Engineer: This site on a bacterial ester cyclase is largely hydrophobic loop, with exposed backbone and a few charges, so a binder must cover greasy surface without stranding polar groups.

The target sequence is: MAPPAGTQHHIHGPRPRGSASVGTTKEEEVQISENENQNKQMIMRLYEEVVNQGRLEILDEMAWPDHLEHNPFPQQSQGVGGLKQRVSMVRAAFNPRFTIEHLIAEGDKVAVMWSNAATHVGEWCGFPPTEKSITFHGVDIHLLRDGRLAEHWDVVDITDFLAKLGVLPAPPAAGGE

The starting three-helix minibinder is: GMTAEEKIERLKELAGRLARAQAAQRQQAFAEALREFYEILQEYRDSPEGDEDKLEDVFDLIL

The two are predicted to dock like this:
Amino acid sequence: MAPPAGTQHHIHGPRPRGSASVGTTKEEEVQISENENQNKQMIMRLYEEVVNQGRLEILDEMAWPDHLEHNPFPQQSQGVGGLKQRVSMVRAAFNPRFTIEHLIAEGDKVAVMWSNAATHVGEWCGFPPTEKSITFHGVDIHLLRDGRLAEHWDVVDITDFLAKLGVLPAPPAAGGE
Amino acid sequence: GMTAEEKIERLKELAGRLARAQAAQRQQAFAEALREFYEILQEYRDSPEGDEDKLEDVFDLIL
Repeated sequence: MAPPAGTQHHIHGPRPRGSASVGTTKEEEVQISENENQNKQMIMRLYEEVVNQGRLEILDEMAWPDHLEHNPFPQQSQGVGGLKQRVSMVRAAFNPRFTIEHLIAEGDKVAVMWSNAATHVGEWCGFPPTEKSITFHGVDIHLLRDGRLAEHWDVVDITDFLAKLGVLPAPPAAGGE
Repeated sequence: GMTAEEKIERLKELAGRLARAQAAQRQQAFAEALREFYEILQEYRDSPEGDEDKLEDVFDLIL
């Protein structure tokens, strides 16, 4: 007797696990993949049309009004209004050119590894502009709900960023510096 | 104004704040500490008493 779908806990249950796909059919697998591809396309649009090109109004259609930011910038409010604030702050500080280096979707989450070819022309997170042109990197995670942006997390490689701006020393060259 | 020694001690304090704020993902606290850290760092480097060797211990608290 095969255990029920989705359970690894030796739970007794009437389920012919060996006679059918457990928990996911072939058609469901195709729909999940199509959904993930659609989510990737939405994220590609986010970075190009909104972040790189400044078309903030598109966020009203792309994101839920109650969008949840887990890593807000100082003074960033929650919701889609906060997301617009965030993009505006990034654009004012960096005049950015984001490139998606890796894009991975699983379920309703999309992970983005990006680079930003930036000119540091505005204040960012209390740091005054340096006028330097730098490329720095980070990772964003987006949760989408019904194809619209619902939640966001990010991590930026801050030590590399600060080193490129001259705040911290450059890391030593491999093998001894 | 602060002496060069007082600047180094303040920079160490701020470096500790930066490291803790980054680990806790507290962007507001990080931004506040970074602003002051950068101001004092530039004043120290611009002063005749500025000494990059003394800054190594400061940067070690961040890196």

Analyst: All structures and binding outcomes here are computed estimates, and none is measured. Each mutant is compared with the parent sequence, the best design up to that point.

Engineer: How does p.Arg35Met, in binder helix 2, change affinity?

Analyst: It probably lowers it. Arg35 rests against target Gly126, whereas the mutant has no reliable placement. Methionine keeps a long chain, so the lost charge may matter.

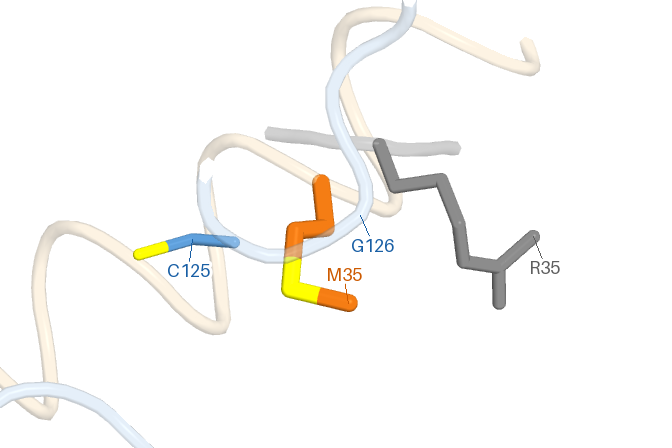
Close-up of p.Arg35Met, with the old side chain gray, the new one orange, and target Cys125 and Gly126 blue. In every panel, a dashed line is a polar contact in that particular model; the text follows the consensus of the predictions, so the two can differ.

Engineer: Should p.Ala31Glu, one turn earlier, keep, gain or lose binding?

Analyst: It is likely to lose binding. Ala31 touches target Cys125, and with glutamate the complex becomes uncertain. A carboxylate presumably suits this nonpolar patch poorly.

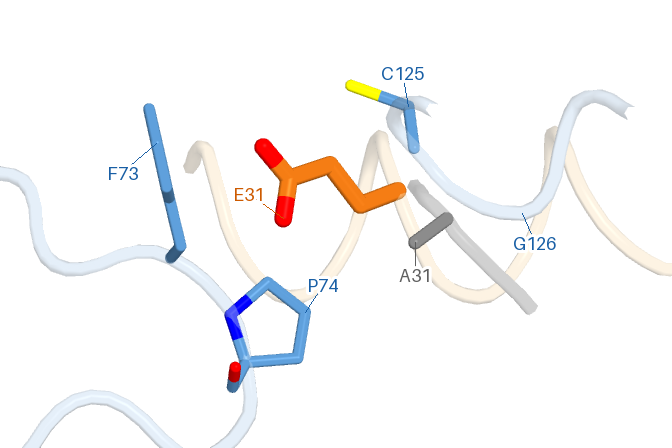
p.Ala31Glu with target Phe73, Pro74, Cys125 and Gly126.

Engineer: Evaluate p.Gln27Arg, early in helix 2: better, worse or equivalent?

Analyst: A far better binder, by prediction. Arginine keeps glutamine's hydrogen bond to the target's Asn71 backbone, adding packing against Phe73 and a salt bridge to Asp154. These apparently outweigh the nearby positive charge of target Arg86 and a lost contact between binder Leu34 and target Phe127. This becomes the parent sequence.

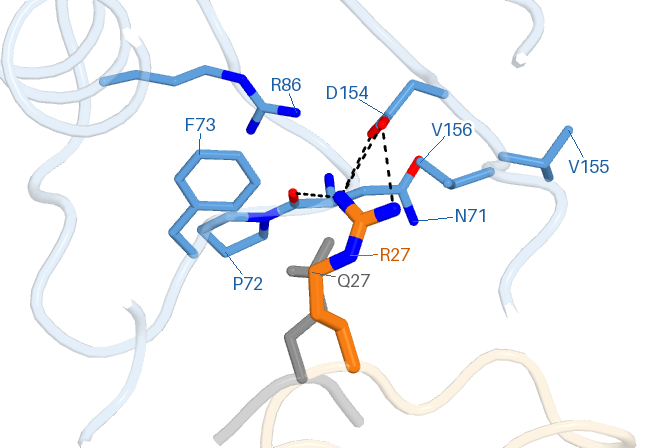
p.Gln27Arg with target Asn71, Phe73, Arg86 and Asp154.

Engineer: Is p.Phe59Leu, in helix 3, a gain or a loss?

Analyst: A large predicted loss. Phe59 lies against target Leu168 and Pro169, and leucine yields no dependable complex, perhaps because it covers less of that loop.

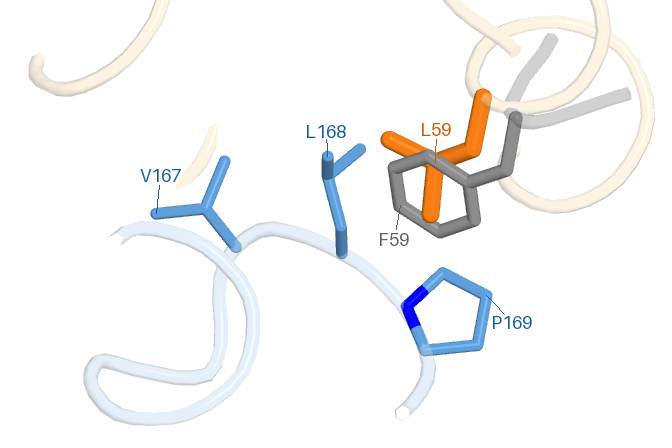
p.Phe59Leu with target Val167, Leu168 and Pro169.

Engineer: Does p.Tyr38Phe, in helix 2, hurt binding?

Analyst: Yes, predicted binding suffers. Both rings touch target Phe127, Pro128 and Val167. Binder Leu34 regains target Phe127, while binder Gln22 loses target Ile158. These contacts do not clearly explain the hydroxyl's value.

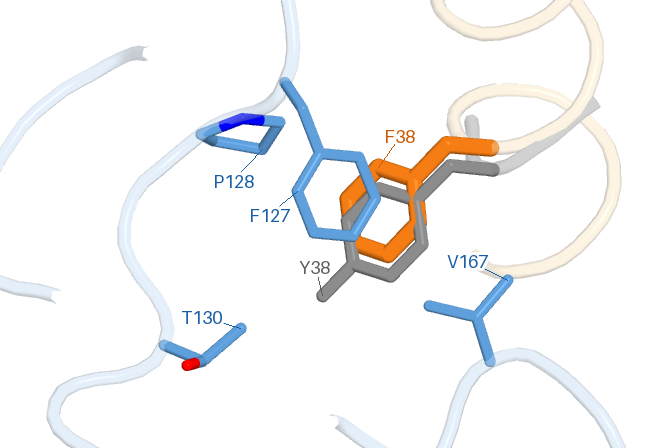
p.Tyr38Phe with target Phe127, Pro128, Thr130 and Val167.

Engineer: What is the expected outcome of p.Arg27Pro?

Analyst: Probably much diminished binding, with no trustworthy bound arrangement. Proline cannot reproduce arginine's salt bridge to target Asp154, and its ring may also constrain the backbone unfavorably.

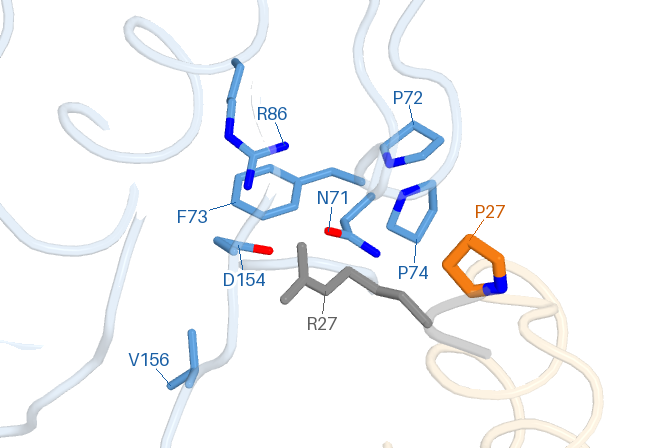
p.Arg27Pro with target Asn71, Phe73 and Asp154.

Engineer: How does p.Arg27Trp change affinity?

Analyst: It probably leaves it about unchanged. Tryptophan trades the salt bridge for a hydrogen bond to target Asp154 and packs broadly, including against Asn71, Phe73, Trp124 and Ile158. Binder Gln25 adds a backbone hydrogen bond to target Asn71. Burial plausibly offsets the lost charge pairing, and Arg27 stays.

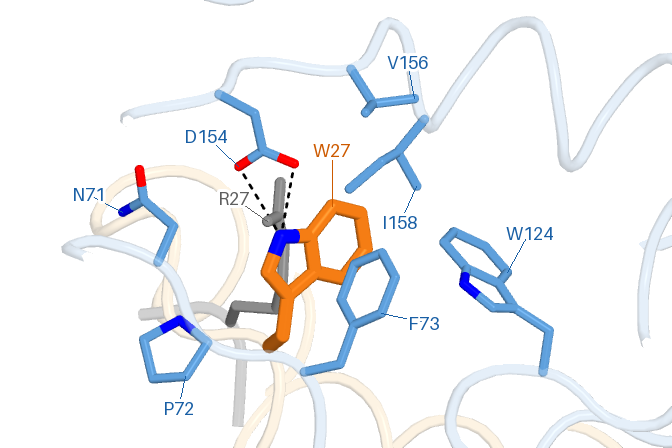
p.Arg27Trp with target Asn71, Phe73, Trp124 and Asp154.

Engineer: Should p.Phe37Gly, in helix 2, keep, gain or lose binding?

Analyst: It is likely to lose a great deal. Phe37 covers target Val167, while glycine makes no lasting contact and may also destabilize the helix.

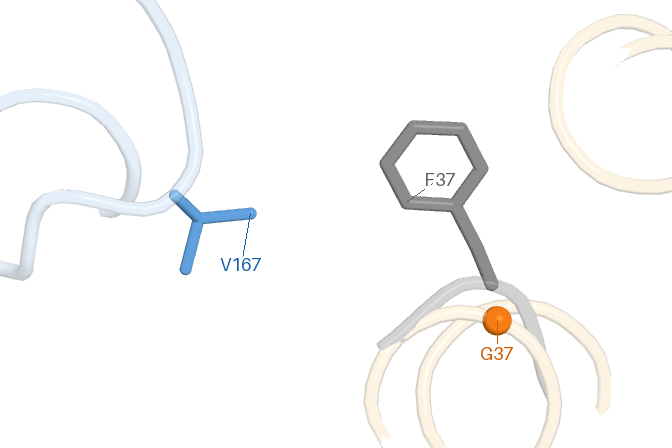
p.Phe37Gly with target Val167.

Engineer: Evaluate p.Phe59Met: better, worse or equivalent?

Analyst: A far worse binder, as modelled, with no convincing placement. A flexible hydrophobic chain seems a poor substitute for the flat ring against target Leu168 and Pro169.

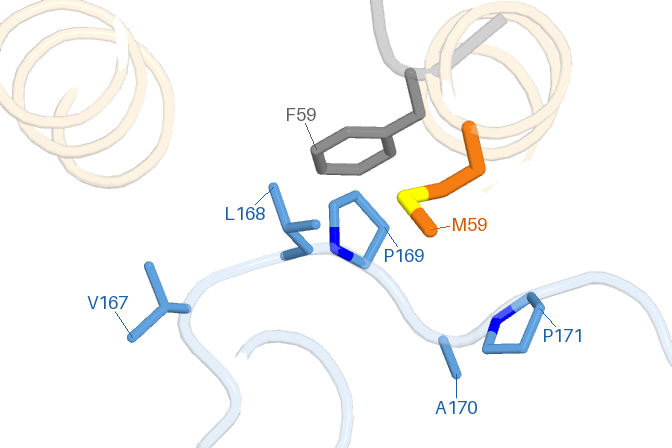
p.Phe59Met with target Val167 through Pro171.

Engineer: Is p.Leu63Pro, at the binder's C terminus, a gain or a loss?

Analyst: A predicted loss. Leucine touches target Thr159 and Pro169, whereas proline leaves only a backbone hydrogen bond to Thr159, apparently too little to replace that packing.

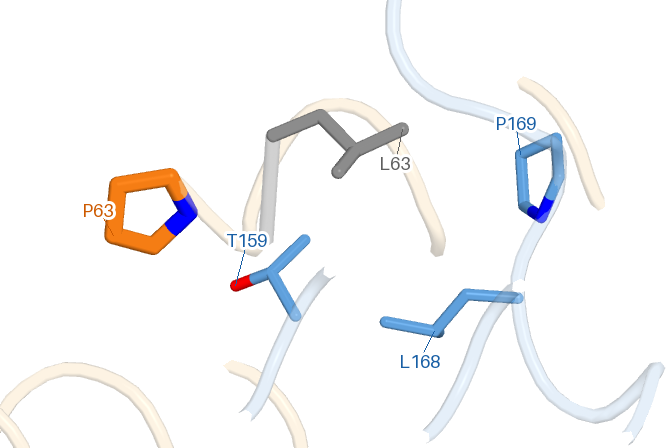
p.Leu63Pro with target Thr159, Leu168 and Pro169.

Engineer: Does p.Gln28Tyr, in helix 2, hurt binding?

Analyst: Yes, binding is expected to suffer. Either side chain meets target Pro74, so the ring finds no new partner, but the contacts leave the decline unexplained.

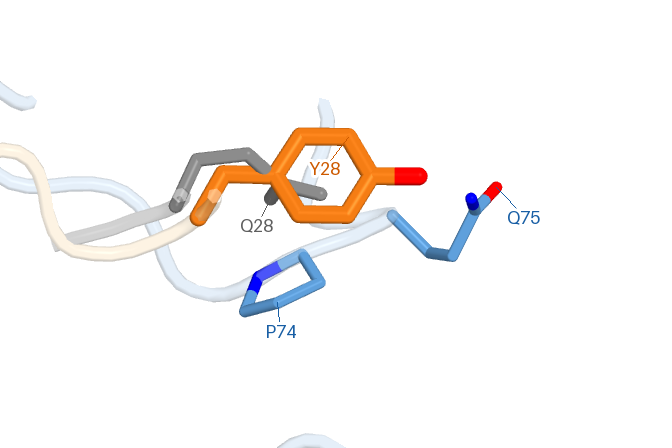
p.Gln28Tyr with target Pro74 and Gln75.

Engineer: What is the expected outcome of p.Ala31Phe?

Analyst: Probably unchanged binding. The ring keeps target Cys125 and also reaches Phe73, Pro74 and Trp124, without net benefit, so Ala31 stays. Since bulk fits, glutamate's problem is more plausibly charge.

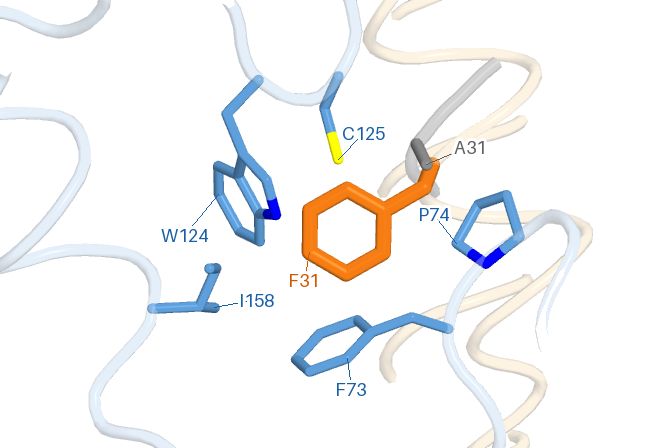
p.Ala31Phe with target Phe73, Pro74, Trp124 and Cys125.

Engineer: How does p.Phe59Ile change affinity?

Analyst: It probably lowers it sharply, again leaving the complex uncertain. Leucine, methionine and isoleucine all fall short, suggesting that target Leu168 and Pro169 favor phenylalanine's shape over hydrophobicity alone.

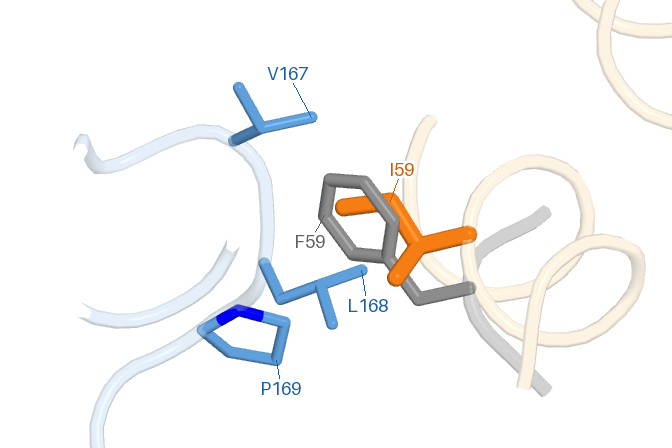
p.Phe59Ile with target Val167, Leu168 and Pro169.

Engineer: Should p.Gln22Met, in helix 1, keep, gain or lose binding?

Analyst: It is likely to gain binding. Both residues touch target Ile158, but a thioether presumably suits that hydrocarbon better than an amide does. Binder Leu34 also regains target Phe127, though that happens in losing mutants too. Met22 joins Arg27 in the parent sequence.

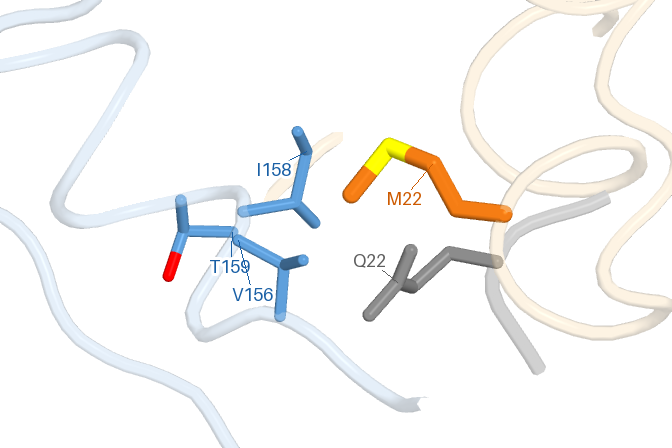
p.Gln22Met with target Val156, Ile158 and Thr159.

Engineer: Evaluate p.Leu41Tyr, in helix 2: better, worse or equivalent?

Analyst: A far worse predicted binder. Leucine sits against target Val167, while tyrosine finds no stable partner. Binder Phe37 also loses target Val167, and binder Leu63 loses target Pro169, suggesting that the larger ring displaces this loop.

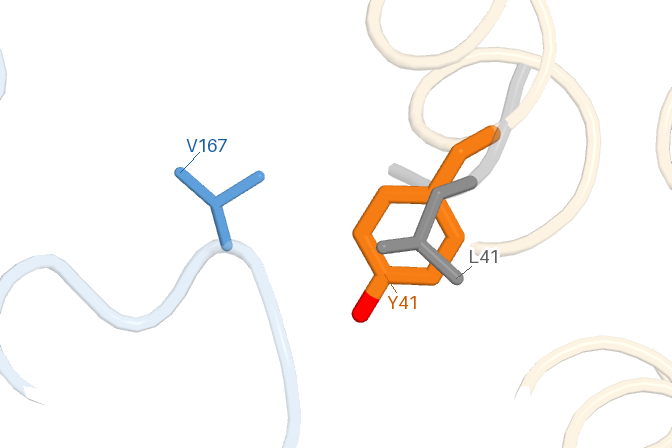
p.Leu41Tyr with target Val167.

Engineer: Is p.Leu34Ile, midway along helix 2, a gain or a loss?

Analyst: A predicted gain, and it is carried forward. Packing shifts from target Phe127 and Leu162 to Gly126 and Phe127. Binder Arg27 and Phe30 gain target Cys125, and binder Gln25 gains target Val155, while binder Arg35 leaves Gly126. Branching nearer the backbone may seat the helix more snugly.

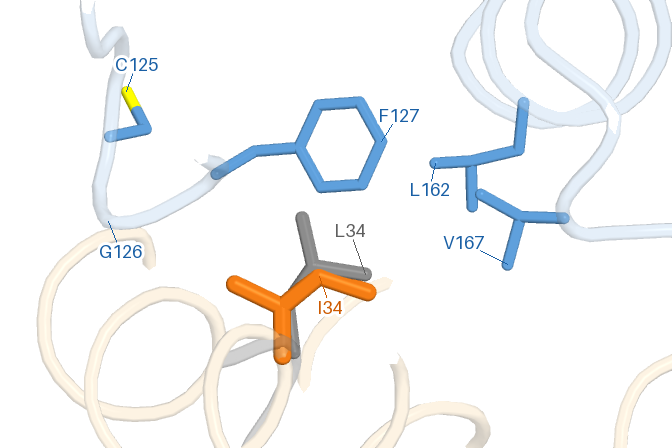
p.Leu34Ile with target Cys125, Gly126, Phe127 and Leu162.

Engineer: Which design is best overall?

Analyst: It is p.Gln22Met/p.Gln27Arg/p.Leu34Ile, predicted to bind far better than the start, with a confidently modelled interface.

Its sequence is: GMTAEEKIERLKELAGRLARAMAAQRRQAFAEAIREFYEILQEYRDSPEGDEDKLEDVFDLIL

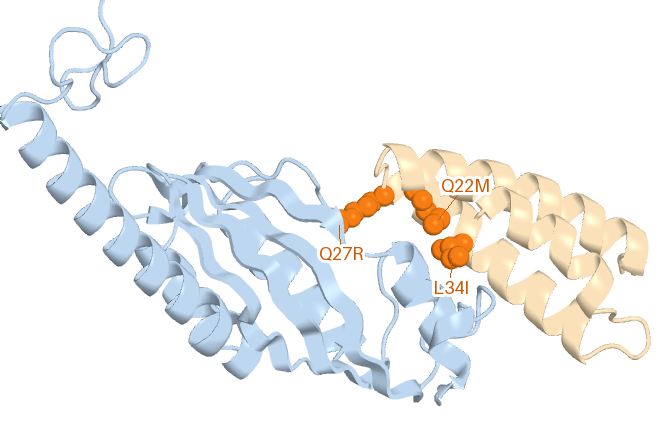
The final complex, with target pale blue, binder pale orange, and side chains differing from the start as orange spheres.

Engineer: What does this target want from a binder?

Analyst: The predictions favor a polar anchor beside closely fitted hydrophobic packing. Binder position 27 does best with a large side chain that bonds to target Asp154, with arginine and tryptophan about equal. Nonpolar Met22 suits target Ile158, and branched Ile34 suits target Gly126 and Phe127. The target loop from Val167 to Pro169 favors the binder's aromatic Phe37 and Phe59, together with Leu41 and Leu63. Binder Tyr38 is worth keeping, as is Arg35, which pairs with target Glu123 in the final model.

On the binder, the predictions disfavor aliphatic replacements at 59, glycine at 37, tyrosine at 28 or 41, glutamate at 31, and proline at 27 or 63. Extra contacts alone do not ensure better predicted binding.